# Minibinder mutants against a bacterial DUF2283 domain-containing protein

Target, a bacterial DUF2283 domain-containing protein: MQSTTYTYDETSDTLSISFAPGERATGVELTDHIILRINKAERRAIGMTVLDYSLVAQATEIGPRSFPLIGLMELSAEMRELVIDILRREPVNEIVALSAYTPSMSEQIPIIWLHPLTISA

Starting binder: DEILNEFKRLDQKYSDYIRLEVGVGYVELHLRDGDFYQFVFDPKLSDEESLRIILEKNKEIVKELVAQN

Backbone model:
């Protein structure tokens, strides 16, 4: 029903993304800079907060910045499965991308990076 | 600034139940269990009009929290 709203606070360098304003949400820290807001019972995204947005969204000479999803490893298995499900579906999958960094054949470290965003009405 | 003082009074009066954060274009109502609400200003309204609407919504939520305890 509601369109996605983007609100950027220049003073704190924080981007707030709202999919469902005014709804109760639980915050899930995905990284030090990215917080997902969810409704657990309905299994859907309420919003996202990106701290240090100008740095997080800044591409490097090689490509976009990616970050390990250390917050997922601290969740229960049930909560981790819920969060991954939400991250892989609309509207969240239009904002972030998931991948696995593989430092060895026996390791897979989930990582996230931010799609380029157009902040407009 | 009358409306911001009303938010401060609500925050102070019900600090056992909530913590309010007024930011640029939004208000967050934080609950003690770690959950929260985020309200976004209506771009078609002035900031003061948006804040007035949000204040009333926050008062309703606080009233329900107090009644449940």
């Amino acid at each position: 029903m509601q369109s996605t709203t983007y609100t950027y606070d220049e003073t704190s360098d924080t981007l707030s993304i709202s999919f469902a304003p005014g709804e109760r949400a639980t915050g899930v820290e995905l990284t030090d800079h990215i917080i997902l807001r969810i409704n657990k019972a309905e299994r859907r995204a309420i919003g996202m907060t990106v701290l240090d947005y100008s740095l997080v969204a800044q591409a490097t000479e090689i490509g976009p910045r990616s970050f390990p999803l250390i917050g997922l490893m601290e969740l229960s298995a049930e909560m981790r499965e819920l969060v991954i499900d939400i991250l892989r579906r609309e509207p969240v999958n239009e904002i972030v991308a998931l991948s696995a960094y593989t430092p060895s054949m026996s390791e897979q470290i989930p990582i996230i990076w931010l799609h380029p965003l157009t902040i407009s009405a | 600034d009358e409306i911001l003082n009303e938010f401060k009074r609500l925050d102070q009066k019900y600090s056992d139940y909530i913590r309010l954060e007024v930011g640029v274009g939004y208000v967050e109502l934080h609950l003690r269990d770690g959950d929260f609400y985020q309200f976004v200003f209506d771009p078609k309204l002035s900031d003061e009009e948006s804040l007035r609407i949000i204040l009333e919504k926050n008062k309703e939520i606080v009233k329900e929290l107090v009644a449940q305890n």

All structures and binding outcomes here are computed predictions, not laboratory measurements.

## The binder's third strand

Problem: What verdict would you give Tyr37→Phe + Phe39→Leu for binding the target?

Solution: Neutral; predicted binding is flat, and the starting binder remains the incumbent, or best design so far. Binder position 37 still rests against target Glu23 and Arg24, and position 39 against target Gly22. Neither the tyrosine hydroxyl nor the ring at 39 seems essential.

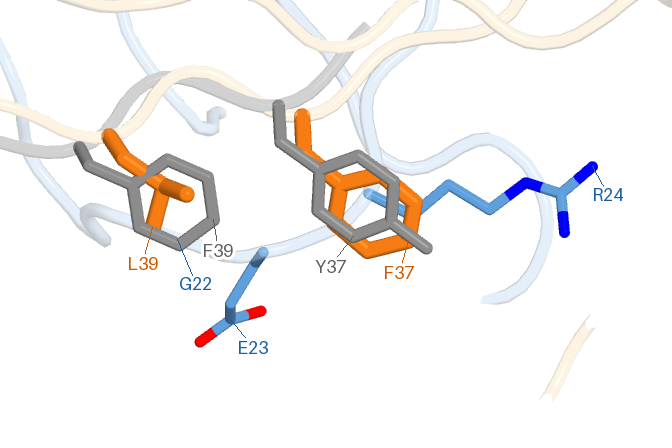
Tyr37→Phe + Phe39→Leu beside target Gly22, Glu23 and Arg24, with old side chains gray, new ones orange and target residues blue. Only one of the repeated predictions is pictured each time, with dashes for its possible hydrogen bonds; the text follows the consensus of the predictions, so the two can differ.

Problem: Does the Phe36→Met mutant bind more tightly than the incumbent?

Solution: Yes, it is predicted to bind more tightly, and becomes the incumbent. Like phenylalanine, methionine makes a backbone hydrogen bond with target Ala25 and lies against target Arg37. Its flexible chain may fit better, but the unchanged contacts do not explain the gain.

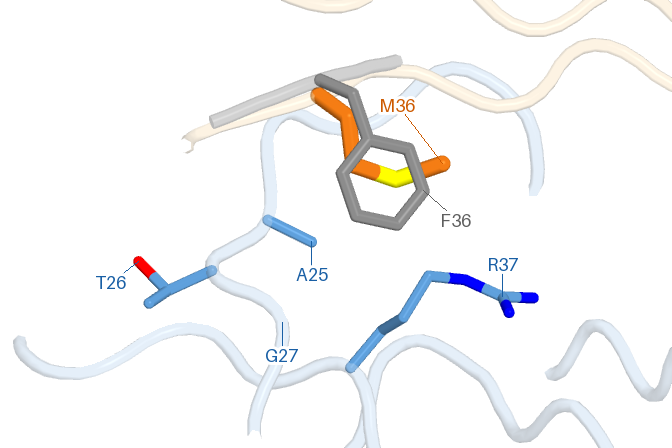
Phe36→Met beside target Ala25, Thr26, Gly27 and Arg37.

Problem: Would dropping Asp33→Asn + Met36→Arg + Tyr37→Arg from the panel mean missing a better binder?

Solution: No, drop it; predicted binding declines sharply, and no reliable binding mode emerges. The mutant removes the charge that links binder Asp33 to target Arg24, and adds positive charges where the binder meets target Arg24 and Arg37. Repulsion is plausible, though no single replacement can be blamed.

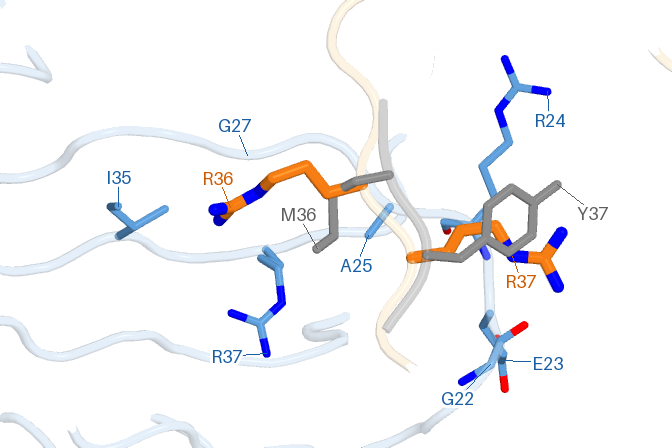
Met36→Arg + Tyr37→Arg overlaid on the incumbent's pose, near target Glu23, Arg24, Ala25 and Arg37.

## The sheet and its contact edge

Problem: Would you expect Asp1→Ser + Leu20→Ile + Glu28→Asp to destabilise the binder–target complex?

Solution: No, the complex is likely stabilised, and all three replacements carry forward. These binder positions, at the chain's start and in its first and second strands, make no lasting target contact before or after. Binder Gln38 even loses its hydrogen bond to target Ser16, so the contacts leave the gain unexplained.

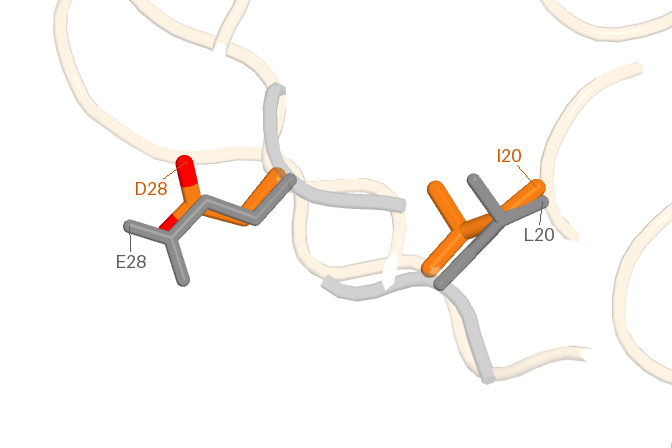
Leu20→Ile + Glu28→Asp, with no target residue near enough to show.

Problem: How would you judge Asp35→Ser + Tyr37→Phe + Gln38→Val for binding?

Solution: Unfavourable; predicted binding falls steeply, and the binder cannot be placed with confidence. Serine lacks the charge for binder Asp35's salt bridge to target Arg24, while valine's side chain cannot reproduce binder Gln38's hydrogen bond to target Arg37. These seem likelier causes than the previously tolerated phenylalanine.

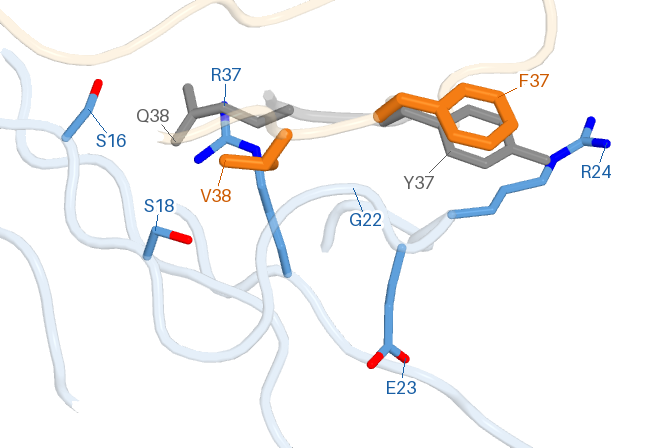
Tyr37→Phe + Gln38→Val near target Gly22, Glu23, Arg24 and Arg37.

Problem: Does the Met36→Arg + Gln38→Met mutant hold the target more tightly than the incumbent?

Solution: No; modelled binding is far weaker, with no dependable pose. Both original residues touch target Arg37. Setting a positive charge beside that arginine while removing its hydrogen-bond partner probably suits it poorly.

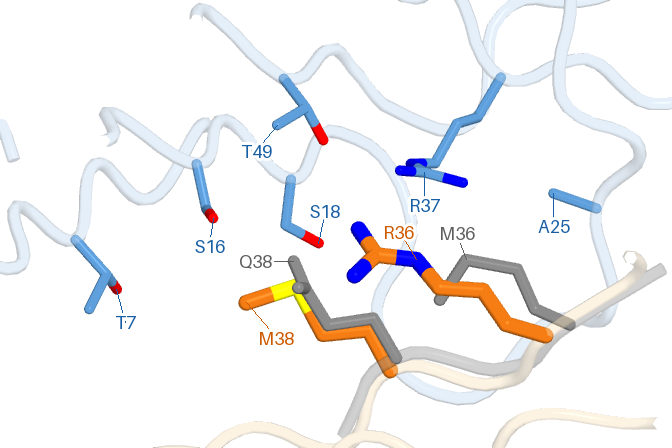
Met36→Arg + Gln38→Met near target Ser16, Ala25 and Arg37.

Problem: I'm tempted to drop Tyr37→Asn. Would I miss a better binder?

Solution: No, drop it; predicted binding declines. Asparagine still touches target Glu23 and Arg24, and adds a hydrogen bond to the backbone of target Gly22. Since phenylalanine appears acceptable here, a broad ring lying against these long side chains may be worth more than the extra bond.

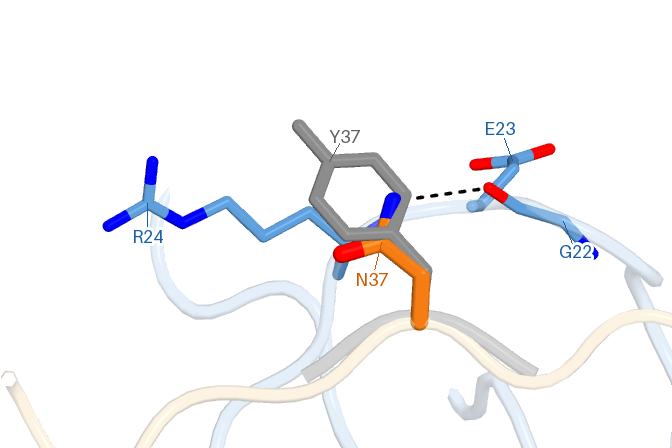
Tyr37→Asn beside target Gly22, Glu23 and Arg24.

## The flanks of the interface and the helix

Problem: Is Val24→Glu + Leu31→Val + Phe39→Arg likely to destabilise the complex?

Solution: Yes, severe destabilisation is predicted, and the binder's placement becomes uncertain. Binder Val24, in a loop grazing target Thr7, turns acidic. Second-strand Leu31, which leans on target Arg24, is shortened, and a charge replaces the ring against target Gly22. Any of these could contribute.

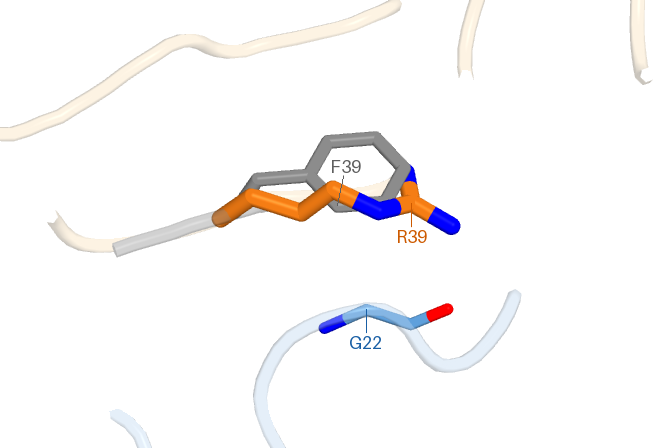
Phe39→Arg overlaid on the incumbent's pose, beside target Gly22.

Problem: What is your verdict on Val24→Ile + Leu31→Thr + Asp35→Ala?

Solution: Unfavourable; computed binding drops a long way. Binder position 31 loses its hold on target Arg24. Alanine at 35 still touches that arginine but gives up the salt bridge, the contact with target Ala25 and the hydrogen bond to target Thr26. Binder Ile24 and Tyr26 now meet target Asp9, and binder Gln38 regains its bond to target Ser16, apparently without compensating.

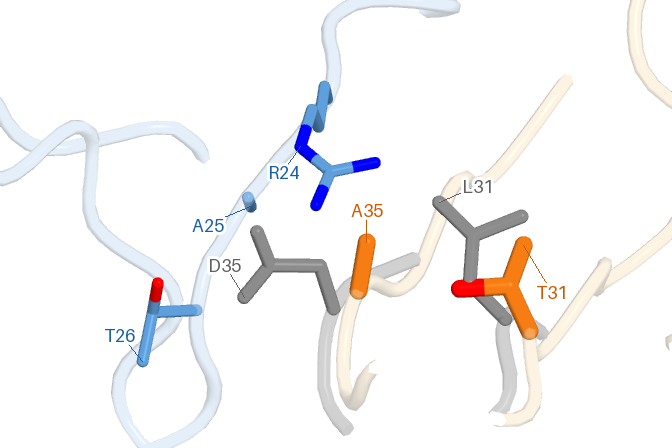
Leu31→Thr + Asp35→Ala beside target Arg24, Ala25 and Thr26.

Problem: Does Lys13→Glu + Tyr17→Leu give tighter binding than the incumbent?

Solution: No, predicted binding is essentially unchanged, and the incumbent stays. Binder positions 13, in the first helix, and 17, in a loop, have no persistent target contact in either form, which may be why even a charge reversal is tolerated.

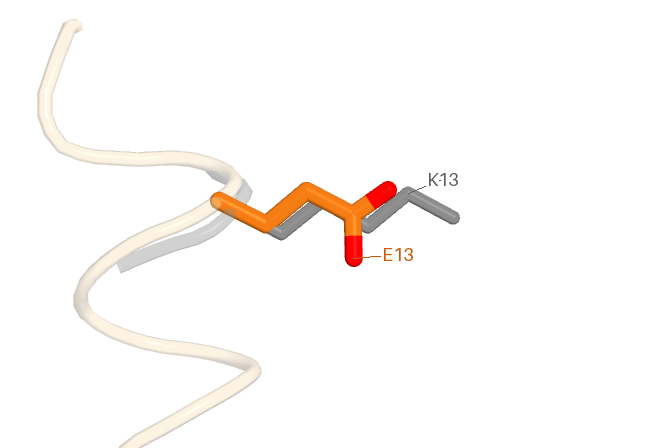
Lys13→Glu, with no target residue within drawing range.

Problem: Would you expect Tyr26→Val + Phe39→Asn to destabilise the complex?

Solution: No, the complex is predicted to be greatly stabilised, and this mutant becomes the incumbent. In the binder's second strand, Val26 settles against target Thr7, which tyrosine only brushes. Binder Asn39 merely skims target Pro21 and Gly22, whereas phenylalanine rests on that glycine. A compact, strand-favouring valine may let the surfaces fit better, but neither replacement is tested alone, so the credit belongs to the pair.

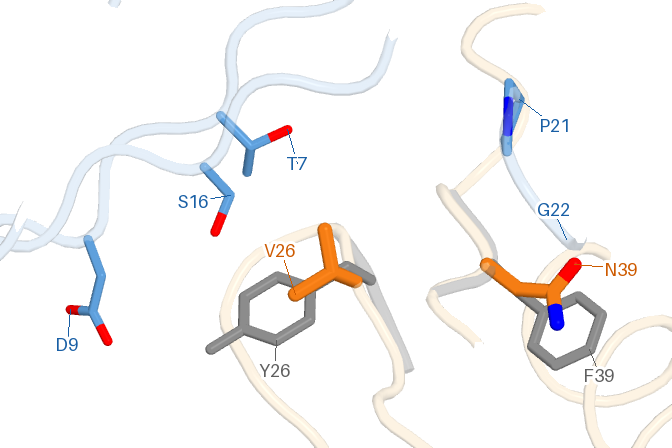
Tyr26→Val + Phe39→Asn near target Thr7, Asp9, Pro21 and Gly22.

## Facing target Arg24 and Arg37

Problem: Would leaving Asp35→Met out of the panel mean missing a better binder?

Solution: No, leave it out; predicted binding declines drastically, without a trustworthy pose. Binder Asp35 nestles against target Arg24, Ala25 and Thr26, forming a salt bridge with the arginine and a hydrogen bond with the threonine. Methionine offers bulk but no carboxylate, so this lone replacement suggests that those polar interactions anchor the binder.

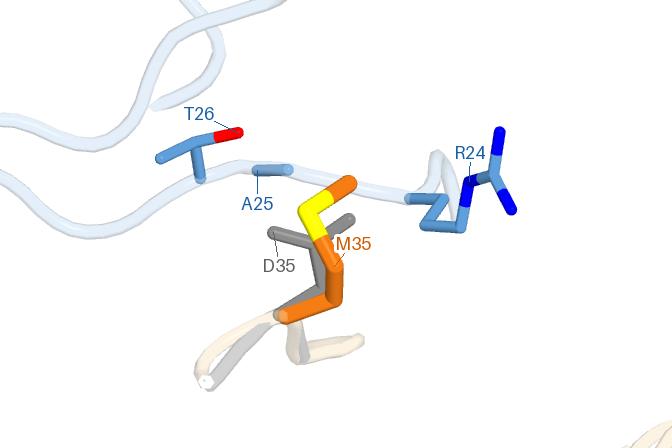
Asp35→Met beside target Arg24, Ala25 and Thr26.

Problem: How would you rate Met36→Leu + Gln38→Ser for binding the target?

Solution: Unfavourable; predicted binding goes far down. Both positions keep their backbone hydrogen bonds, to target Ala25 and Gly22 respectively, and leucine touches target Ala25 and Arg37. The shorter serine, however, loses glutamine's hydrogen bond and packing with target Arg37, and binder Val26 parts from target Thr7. Backbone pairing alone seems insufficient.

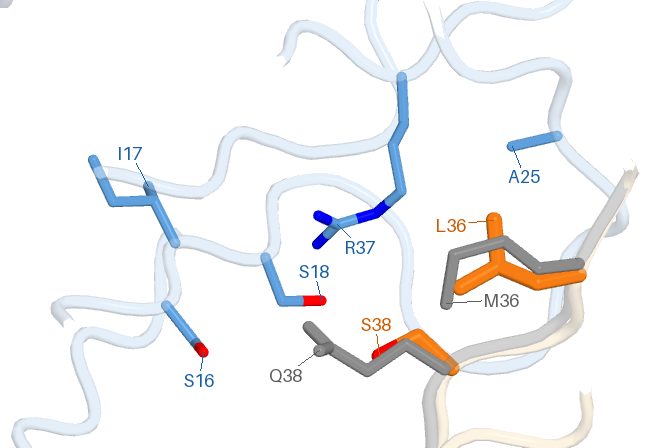
Met36→Leu + Gln38→Ser near target Ser16, Ala25 and Arg37.

Problem: Does the Asp35→Ile + Tyr37→Asn mutant bind more tightly than the incumbent?

Solution: No; computed binding is much weaker, and no convincing complex forms. The binder loses both the carboxylate and the ring that meet target Arg24, consistent with the earlier single replacements at these positions.

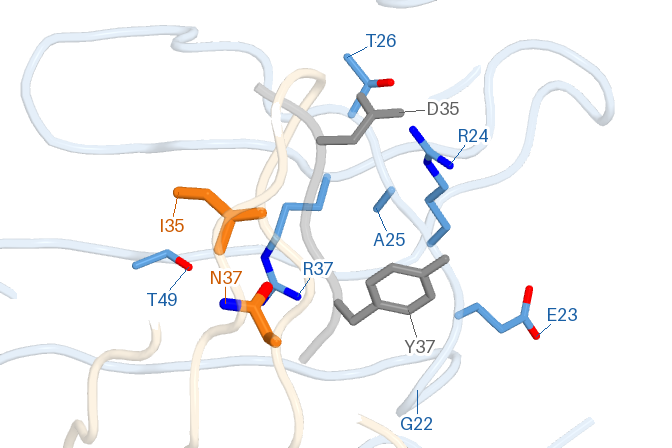
Asp35→Ile + Tyr37→Asn overlaid on the incumbent's pose, near target Glu23, Arg24, Ala25 and Thr26.

Problem: If I skip Val24→Tyr + Asp35→Thr + Val40→Pro, do I miss a better binder?

Solution: No, skip it; expected binding falls heavily, leaving the pose unresolved. Threonine cannot supply the salt bridge to target Arg24, which might suffice as an explanation. Tyrosine may also crowd target Asp9, and proline may distort the binder's third strand where valine meets target Pro21.

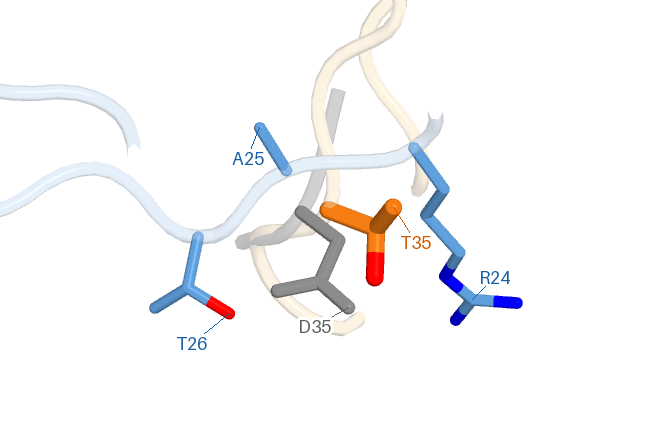
Asp35→Thr overlaid on the incumbent's pose, beside target Arg24, Ala25 and Thr26.

Problem: Should Val24→Thr + Asp28→Glu + Gln38→Asp destabilise the complex?

Solution: Yes, the complex is likely much less stable, with no well-defined arrangement. Despite its complementary charge, aspartate may be too short to engage target Arg37 as glutamine does. That effect cannot be separated from the added polarity beside target Asp9 or the reversion at binder position 28, which has no regular target contact in the incumbent.

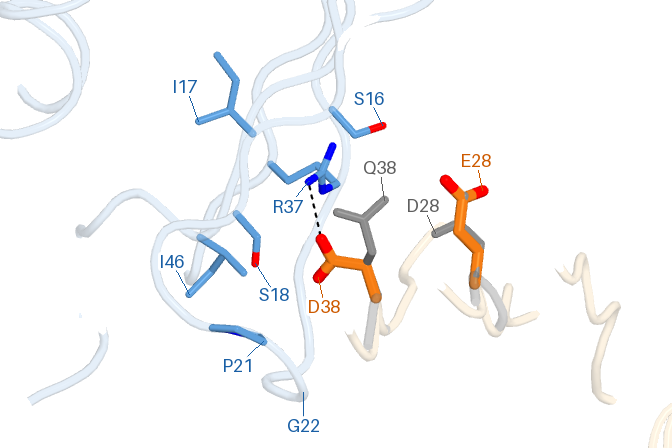
Asp28→Glu + Gln38→Asp, shown with target Ser16, Ser18, Gly22 and Arg37.

## The whole interface

The best design overall is the Tyr26→Val + Phe39→Asn mutant, which also carries Phe36→Met and Asp1→Ser + Leu20→Ile + Glu28→Asp. It is predicted to bind far better than the start, with a confidently modelled interface.

Final binder: SEILNEFKRLDQKYSDYIRIEVGVGVVDLHLRDGDMYQNVFDPKLSDEESLRIILEKNKEIVKELVAQN

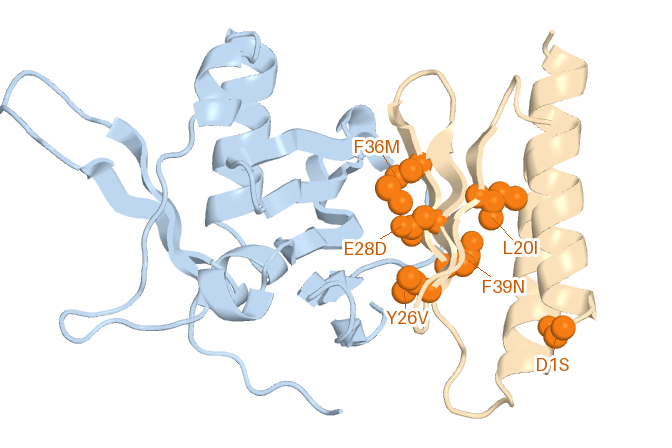
The final complex, with the target pale blue, the binder pale orange and side chains that differ from the start as orange spheres.

The predictions favour a binder strand whose backbone pairs with target Ala25 and Gly22 through positions 36 and 38, and whose side chains accommodate the target's arginines. Target Arg24 is best served by aspartate at binder position 35 and an aromatic ring at 37, with a further salt bridge from binder Asp33. Against target Arg37, the preferred residues are methionine at 36 and glutamine at 38, although 38 is never varied alone. Binder valines at 24, 26 and 40 supply compact contacts with target Asp9, Thr7 and Pro21 respectively, and position 39 needs no ring.

The predictions most clearly disfavour removing the carboxylate at 35, and also penalise trading the ring at 37 for asparagine. Combined mutants caution, less conclusively, against arginine at 36, 37 or 39, short or nonpolar residues at 38, smaller residues at 31 and proline at 40.